The target is an Mrr domain-containing protein annotated as a type IV restriction endonuclease, a family that cuts modified DNA. The sequence may be only one domain of it.

Target sequence: MANANSENRRVGRKFQELVQMILKEKYNTYFEQEAAIPIGRPPKDHKFDLANTDRSIVAECKCYKWTESENVPSAKLMGLNEAVFYFGFLPDGTKKILCMKKAVSPGKSETLAEYYVRVYGHLLRDISVFEISDEGTIKVIRSGAAE

The binder is an antibody Fv, with residues numbered sequentially along each chain.

Starting VH and VL: VH: QVQLQESGPGLVKPSETLSLTCTVSGGSVSSSDYYWGWIRQPPGKGLEWIGSIKLSRFIYYNPSLKSRVTISVDTSKNQFSLKMNSMTAADTAVYYCARLINRIDDDGIFHLGRAIDYWGQGTLVTVSS VL: QSALTQPPSVSGAPGQRVAISCTGSSAKDSNYPHIHWYQQLPRTAPKLLIYGDGSRASGVPDRFSGSQSGTSASLVITGLQPEDEADYFCQSLDVSLNASVFGTGTKVTVL

Modelled complex:
Amino acid sequence: MANANSENRRVGRKFQELVQMILKEKYNTYFEQEAAIPIGRPPKDHKFDLANTDRSIVAECKCYKWTESENVPSAKLMGLNEAVFYFGFLPDGTKKILCMKKAVSPGKSETLAEYYVRVYGHLLRDISVFEISDEGTIKVIRSGAAE
Amino acid sequence: QVQLQESGPGLVKPSETLSLTCTVSGGSVSSSDYYWGWIRQPPGKGLEWIGSIKLSRFIYYNPSLKSRVTISVDTSKNQFSLKMNSMTAADTAVYYCARLINRIDDDGIFHLGRAIDYWGQGTLVTVSS
Amino acid sequence: QSALTQPPSVSGAPGQRVAISCTGSSAKDSNYPHIHWYQQLPRTAPKLLIYGDGSRASGVPDRFSGSQSGTSASLVITGLQPEDEADYFCQSLDVSLNASVFGTGTKVTVL
Repeated sequence: MANANSENRRVGRKFQELVQMILKEKYNTYFEQEAAIPIGRPPKDHKFDLANTDRSIVAECKCYKWTESENVPSAKLMGLNEAVFYFGFLPDGTKKILCMKKAVSPGKSETLAEYYVRVYGHLLRDISVFEISDEGTIKVIRSGAAE
Repeated sequence: QVQLQESGPGLVKPSETLSLTCTVSGGSVSSSDYYWGWIRQPPGKGLEWIGSIKLSRFIYYNPSLKSRVTISVDTSKNQFSLKMNSMTAADTAVYYCARLINRIDDDGIFHLGRAIDYWGQGTLVTVSS
Repeated sequence: QSALTQPPSVSGAPGQRVAISCTGSSAKDSNYPHIHWYQQLPRTAPKLLIYGDGSRASGVPDRFSGSQSGTSASLVITGLQPEDEADYFCQSLDVSLNASVFGTGTKVTVL
């Protein structure tokens, strides 16, 4: 029988597959799941959720929700910051995308991705934040490009 | 204005290969924005997607037809083509070429879906001995 | 074989409202991100009516509207007109198969 952890892993994998297809359509290139990229000194492989063949585009997929009490899921947001930390070791010029599942709450005027960018956006440098719905839409919450 | 025009034989013998070409005017088959596809409709019946191609490299086929279908692009003639092997009477249908798009709306939001925004007029292909 | 099921026919008198359903039949978390609608008048090619986001294609009257909830979509025609007598098809992308799929089709009859 599936349990809460098994269901969460299934939902996360389905979201990553959706993101993989969307990024392929948007950037006209194939994306590898669980892409090993050597980072650090000495270099060791780190598996990013998605990267294209030449590693010019690298993405992390997070499908977090507001808590049942409609509060910030602070422990989950640490996972977002961890992804940001690893992105920091990629070569300059790499397009870095944090793909967050659209998460709404009745008592909130903003989505979880909008909240994350409002609070942490000043630390994201060249990282883009995409919000992706179950219907396969992309909303760019933050562009990482210098403008 | 984009226009799509099918060309090819109207009659094919059983076991032979169907070869159809779609000529595109008012747009480019090399576009990074569009898939180019084939759809068929047996007389009095529903629509069946056969396959689609983008940039000569992203090629997808209906799983039930995949073993006998090839779609290709000729960029110099601004055309795309369908070959379907081993034709039978069940393959008698009107064949349409089409353009498919993932919509970007007025707010700049990308929508995955591959809508068919342009259709050819269709060409009847009869498979008969 | 079609993953999208429609009623074979619906009918209404002029001025009435009709609705056509389109339902994914094999949906274990199958994703049909946007379900589009097409009208096919007799002896013509289909034409796009409604994008899956609810937007109308160019020239489509506002008496046509579309909505989607999960794997179910609906096309609604209000103020039914004699020229609306046609076949209607839904279509989407089956994300798990990376394949475009059509619904089974619905004939609308204007009484």

The site combines a helical face (Arg10 to Lys26), the loop at Asn28 to Tyr30 and a strand at Gly136 to Lys139, with Glu135 just before it. In the starting model, VH covered Glu25, the loop and the strand, while VL sat near Arg10, Lys14, Met21 and Glu135. No binding was measured for this page: the structures and the effects of every change are computed. "Parent sequence" means the best design at that point.

## Trial 1: VH Asn102Pro

This trial made the change Asn102Pro in CDR-H3 of VH. It was predicted to be deleterious, so the parent sequence stayed as it was. Asn102 had hydrogen-bonded to target Glu25, whereas Pro102 only packed against it. VH Arg103 gained a bond to the Glu25 backbone, but VH Leu112 lost its backbone pairing with target Gly136. A likely reason is that proline's side chain cannot hydrogen-bond to the glutamate.

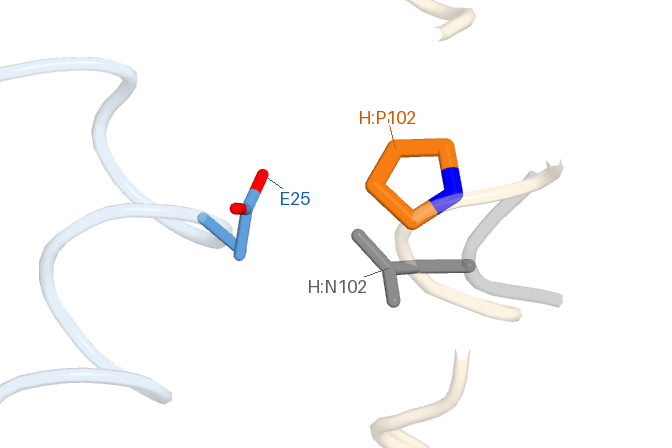
VH Asn102Pro near target Glu25, with the old side chain in gray, the new one in orange and the target in blue. Throughout, dashed lines are the polar contacts of just the one model drawn; a bond that most other predictions lack is treated as absent in the text.

## Trial 2: VL Asn98Asp

Here the change was Asn98Asp in CDR-L3 of VL. It was predicted to boost binding and was carried into the parent sequence. Asn98 had packed on target Met21. Asp98 kept that contact and added a salt bridge with target Lys24, although it also sat near the like-charged Glu25. The new charge pairing probably outweighed that repulsion.

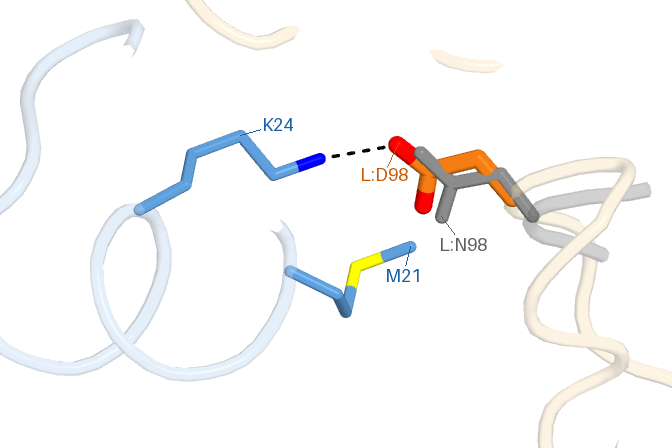
VL Asn98Asp beside target Met21 and Lys24.

## Trial 3: VL Asp98Ile

The same position was changed again, this time Asp98Ile. The change was predicted to be strongly deleterious and was not kept. The salt bridge with target Lys24 disappeared, and so did the packing on Met21, leaving Ile98 with only slight contact to Lys24. An uncharged side chain cannot pair with the lysine, which plausibly accounts for much of the loss.

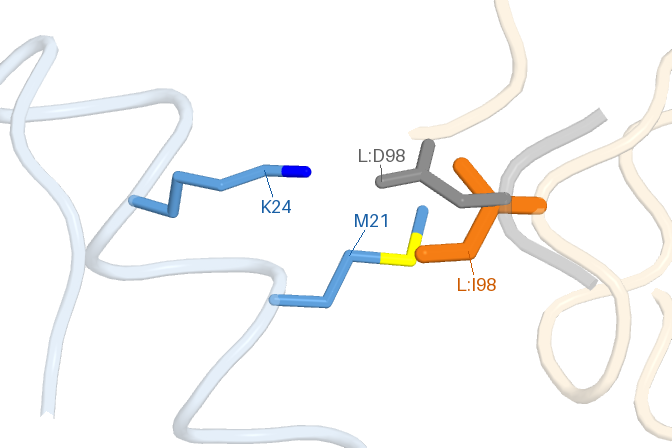
VL Asp98Ile beside target Met21 and Lys24.

## Trial 4: VH Ser32Arg

Ser32Arg altered CDR-H1 of VH. Its effect was predicted to be neutral, and the parent sequence was retained. Ser32 held target Asn28 through a backbone hydrogen bond. Arg32 kept that bond and also packed on Asn28. Because the main contact comes from the backbone, the side chain may matter little here.

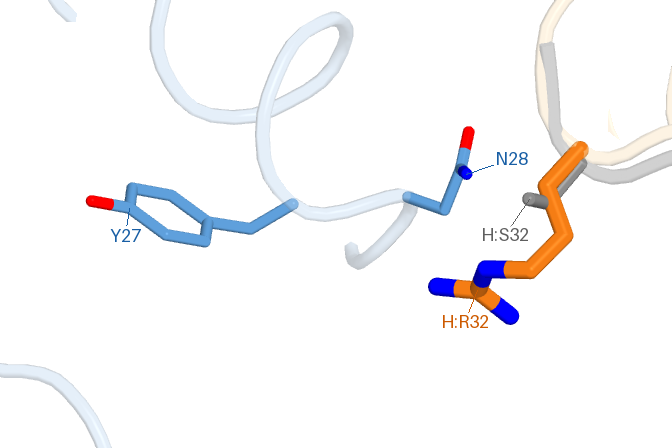
VH Ser32Arg near target Tyr27 and Asn28.

## Trial 5: VH Ser32Tyr

Position 32 of VH was changed once more, now Ser32Tyr. Predicted binding was essentially unchanged, so the parent sequence stayed in place. The backbone bond to target Asn28 again survived. Elsewhere, VH Tyr60 gained a hydrogen bond to target Tyr30, while VH Phe110 lost its packing on Ile22. This small exchange is consistent with a neutral result.

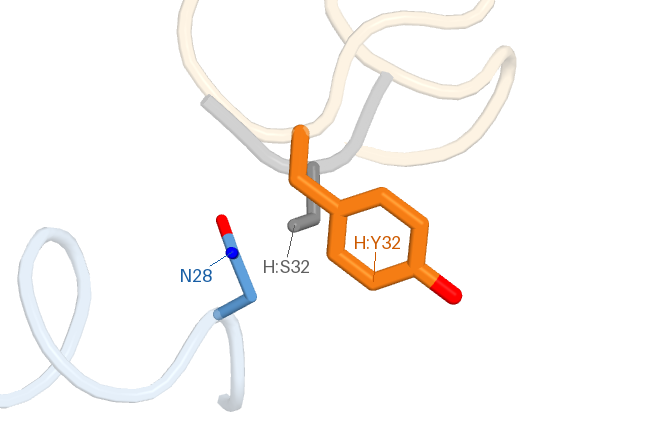
VH Ser32Tyr near target Asn28.

## Trial 6: VH Ile109Asp

In CDR-H3 of VH, the change was Ile109Asp. It was predicted to diminish binding severely and was dropped. Ile109 had made only light contact with target Thr137 and Ile138, and the model gave no reliable placement for the variant. A charge in place of a greasy side chain beside Ile138 may be poorly tolerated, but such light contacts do not fully explain so large a loss.

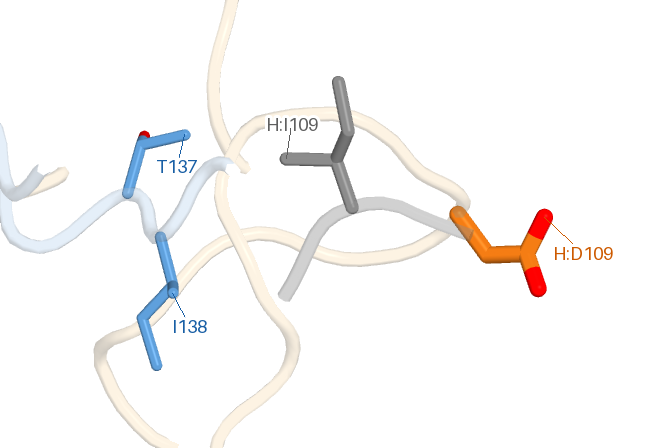
VH Ile109Asp laid onto the earlier design's pose, near target Thr137 and Ile138.

## Trial 7: VL Asn31Gln

Asn31Gln lengthened a side chain in CDR-L1 of VL. The change was predicted to be beneficial and joined the parent sequence. Asn31 had no stable contact with the target, whereas Gln31 packed on Lys14 and its side chain hydrogen-bonded to the Lys14 backbone. The backbone of VL Lys28 also gained bonds to Arg10 and Lys14, though VL Asp29 lost its salt bridge with Arg10. Glutamine's extra length probably let it reach the helix.

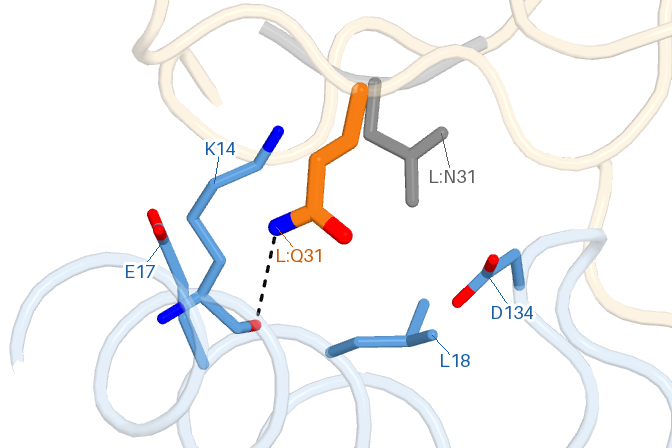
VL Asn31Gln near target Lys14, Glu17, Leu18 and Asp134.

## Trial 8: VL Val95Ala

This trial trimmed CDR-L3 of VL with Val95Ala. It was predicted to be deleterious, and the parent sequence was kept. Val95 had packed on target Glu17, Leu18 and Met21, but Ala95 touched only Met21. VL Pro33 also lost its packing on Glu135, while VH Phe58 gained contact with Lys24. The smaller side chain likely fills the helical surface less well.

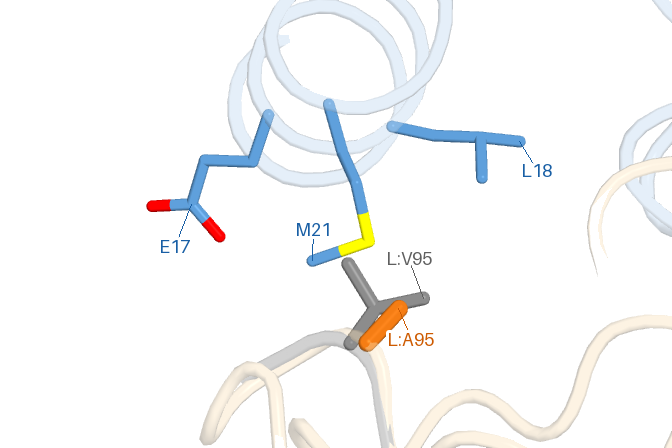
VL Val95Ala over target Glu17, Leu18 and Met21.

## Trial 9: VH His111Phe

His111Phe replaced a polar ring in CDR-H3 of VH with a nonpolar one. Binding was predicted to diminish, so the change was not adopted. His111 had hydrogen-bonded to and packed on target Thr137, but Phe111 held no stable contact. Backbone pairings from VH Phe110 to Ile138 and from VH Leu112 to Gly136 were lost too. Phenylalanine's side chain cannot replace the hydrogen bond to threonine, which may have contributed.

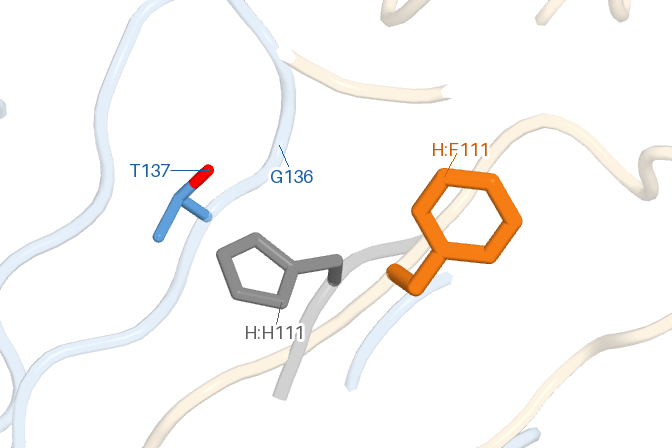
VH His111Phe near target Gly136 and Thr137.

## Trial 10: VH Ser32Trp/Asn102Asp/Leu112Asp

Three VH changes were made together: Ser32Trp, Asn102Asp and Leu112Asp. The combination was predicted to be strongly deleterious and was rejected, with no dependable pose for the variant. In the parent sequence, Asn102 bonded to target Glu25, and Leu112 packed on Met21, Ile22, Glu25 and Gly136. Both aspartates would place negative charge near Glu25, a plausible source of repulsion, but the separate effects are unknown.

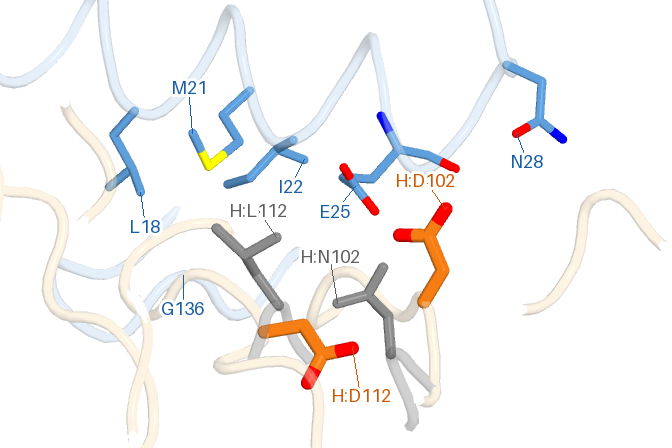
VH Leu112Asp and Asn102Asp laid onto the earlier design's pose, near target Leu18, Met21, Ile22, Glu25, Asn28 and Gly136.

## Trial 11: VH Tyr35Arg/Ile109Ser and VL Val95Leu

This set joined VH Tyr35Arg and Ile109Ser with VL Val95Leu. It was predicted to be deleterious, leaving the parent sequence unchanged. Tyr35 had bonded to and packed on target Glu25, whereas Arg35 hardly met it despite its opposite charge. VH Lys54 exchanged its salt bridge with Glu25 for a bond to that residue's backbone. Leu95 still packed on Leu18 and Met21 but left Glu17. Weaker contact with Glu25 may explain the result, though no one change can be blamed.

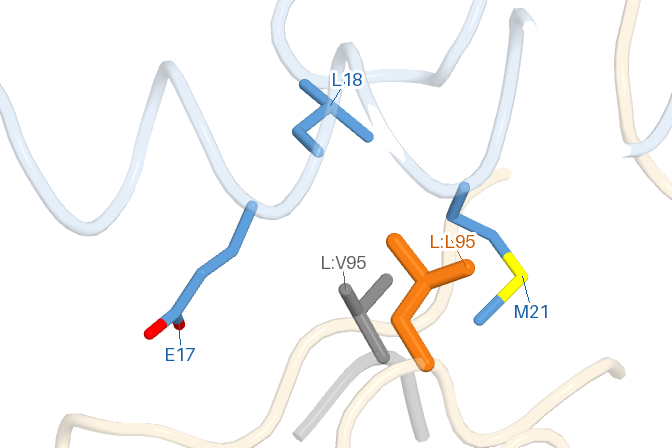
VL Val95Leu over target Glu17, Leu18 and Met21.

## Trial 12: VH Tyr35Asp/Tyr60Lys and VL Leu93Phe

The changes here were VH Tyr35Asp and Tyr60Lys with VL Leu93Phe. Together they were predicted to diminish binding greatly, and none was kept. The parent sequence had Tyr35 against target Glu25, Tyr60 hydrogen-bonded to Lys24 and Leu93 packed on Met21; the variant had no trustworthy pose. Asp35 and Lys60 would each face a like charge, a probable but unseparated cause.

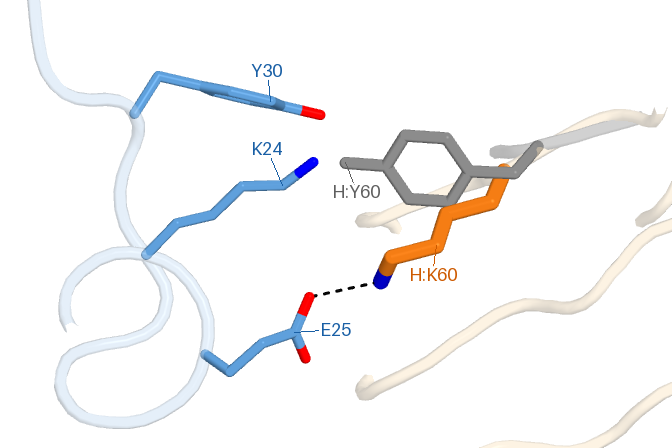
VH Tyr60Lys near target Lys24, Glu25 and Tyr30.

## Trial 13: VH Phe58Arg

Phe58Arg changed CDR-H2 of VH. It was predicted to be strongly deleterious, and the parent sequence stood. Phe58 had packed across target Asn28, Thr29 and Tyr30. Arg58 bonded to Asn28 but lay close to the like-charged Lys24, and VH Ser32, Lys54 and Leu55 all lost contacts with Asn28. Losing the aromatic surface while adding a positive charge near lysine is the likely problem.

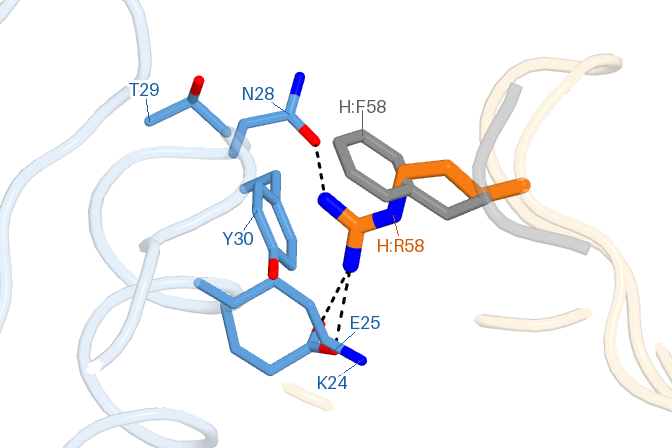
VH Phe58Arg near target Lys24, Glu25, Asn28, Thr29 and Tyr30.

## Trial 14: VL Lys28Glu/Pro33Leu/His34Glu

Three CDR-L1 changes in VL were combined: Lys28Glu, Pro33Leu and His34Glu. The set was predicted to be beneficial and entered the parent sequence. Glu28 kept its backbone bond to target Lys14 but lost contact with Arg10. Pro33 had packed on Glu135 alone; Leu33 also reached Leu18 and Gly136. Glu34 replaced side-chain bonds to Thr137 and the Glu135 backbone with a backbone pairing to Glu135. Leucine's larger greasy surface may have helped, but the three effects were not separated.

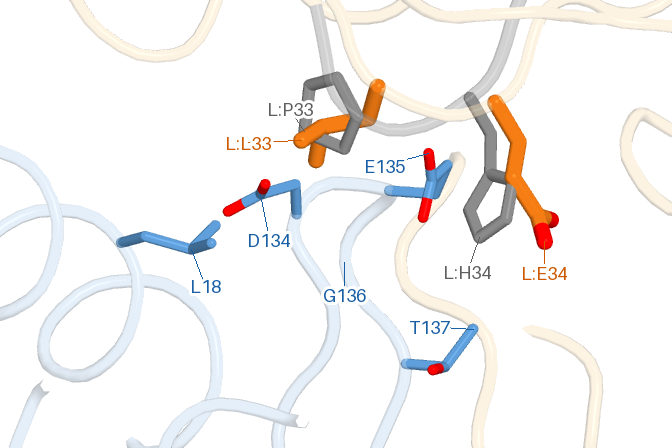
VL Pro33Leu and His34Glu near target Leu18, Asp134, Glu135, Gly136 and Thr137.

## The best design

The best design carried VL Lys28Glu/Asn31Gln/Pro33Leu/His34Glu/Asn98Asp, with VH unchanged. Its binding was predicted to be far better than that of the starting design.

Final VH and VL: VH: QVQLQESGPGLVKPSETLSLTCTVSGGSVSSSDYYWGWIRQPPGKGLEWIGSIKLSRFIYYNPSLKSRVTISVDTSKNQFSLKMNSMTAADTAVYYCARLINRIDDDGIFHLGRAIDYWGQGTLVTVSS VL: QSALTQPPSVSGAPGQRVAISCTGSSAEDSQYLEIHWYQQLPRTAPKLLIYGDGSRASGVPDRFSGSQSGTSASLVITGLQPEDEADYFCQSLDVSLDASVFGTGTKVTVL

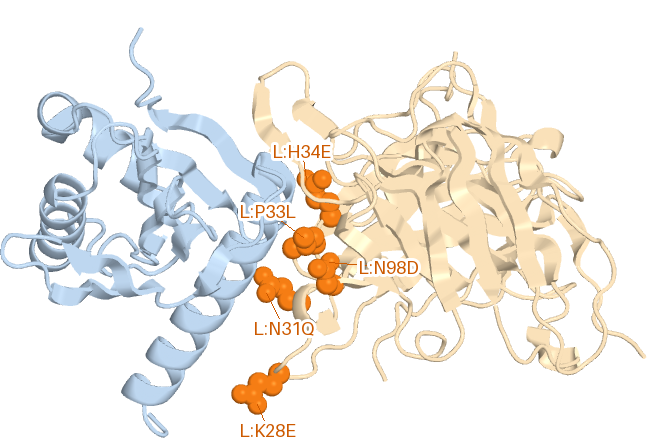
The whole final complex, with the target in pale blue, the binder in pale orange and the side chains that differ from the start as orange spheres.

## What this target wants from a binder

The predictions favor a negative side chain at VL 98, where aspartate pairs with target Lys24; asparagine ranked lower and isoleucine far lower. At VL 95 they favor valine over alanine against Leu18 and Met21, while leucine was tried only in company. In CDR-L1, glutamine at VL 31 helped when introduced, although its bond to Lys14 was absent after the later joint change at 28, 33 and 34. That trio is favored only as a set.

On VH, an aromatic ring at 58 suits the Asn28 to Tyr30 loop, and arginine there is best avoided. Asparagine at 102 suits Glu25 better than proline, and histidine at 111 suits Thr137 better than phenylalanine. Position 109 favors isoleucine over aspartate. VH 32 tolerates serine, arginine or tyrosine. Tyrosines at 35 and 60 and leucine at 112 make useful modelled contacts, but their replacements were tested only in combinations. The broad caution is to avoid placing positive charge by Lys24 or negative charge by Glu25 unless, as with VL Asp98, a nearby opposite charge can compensate.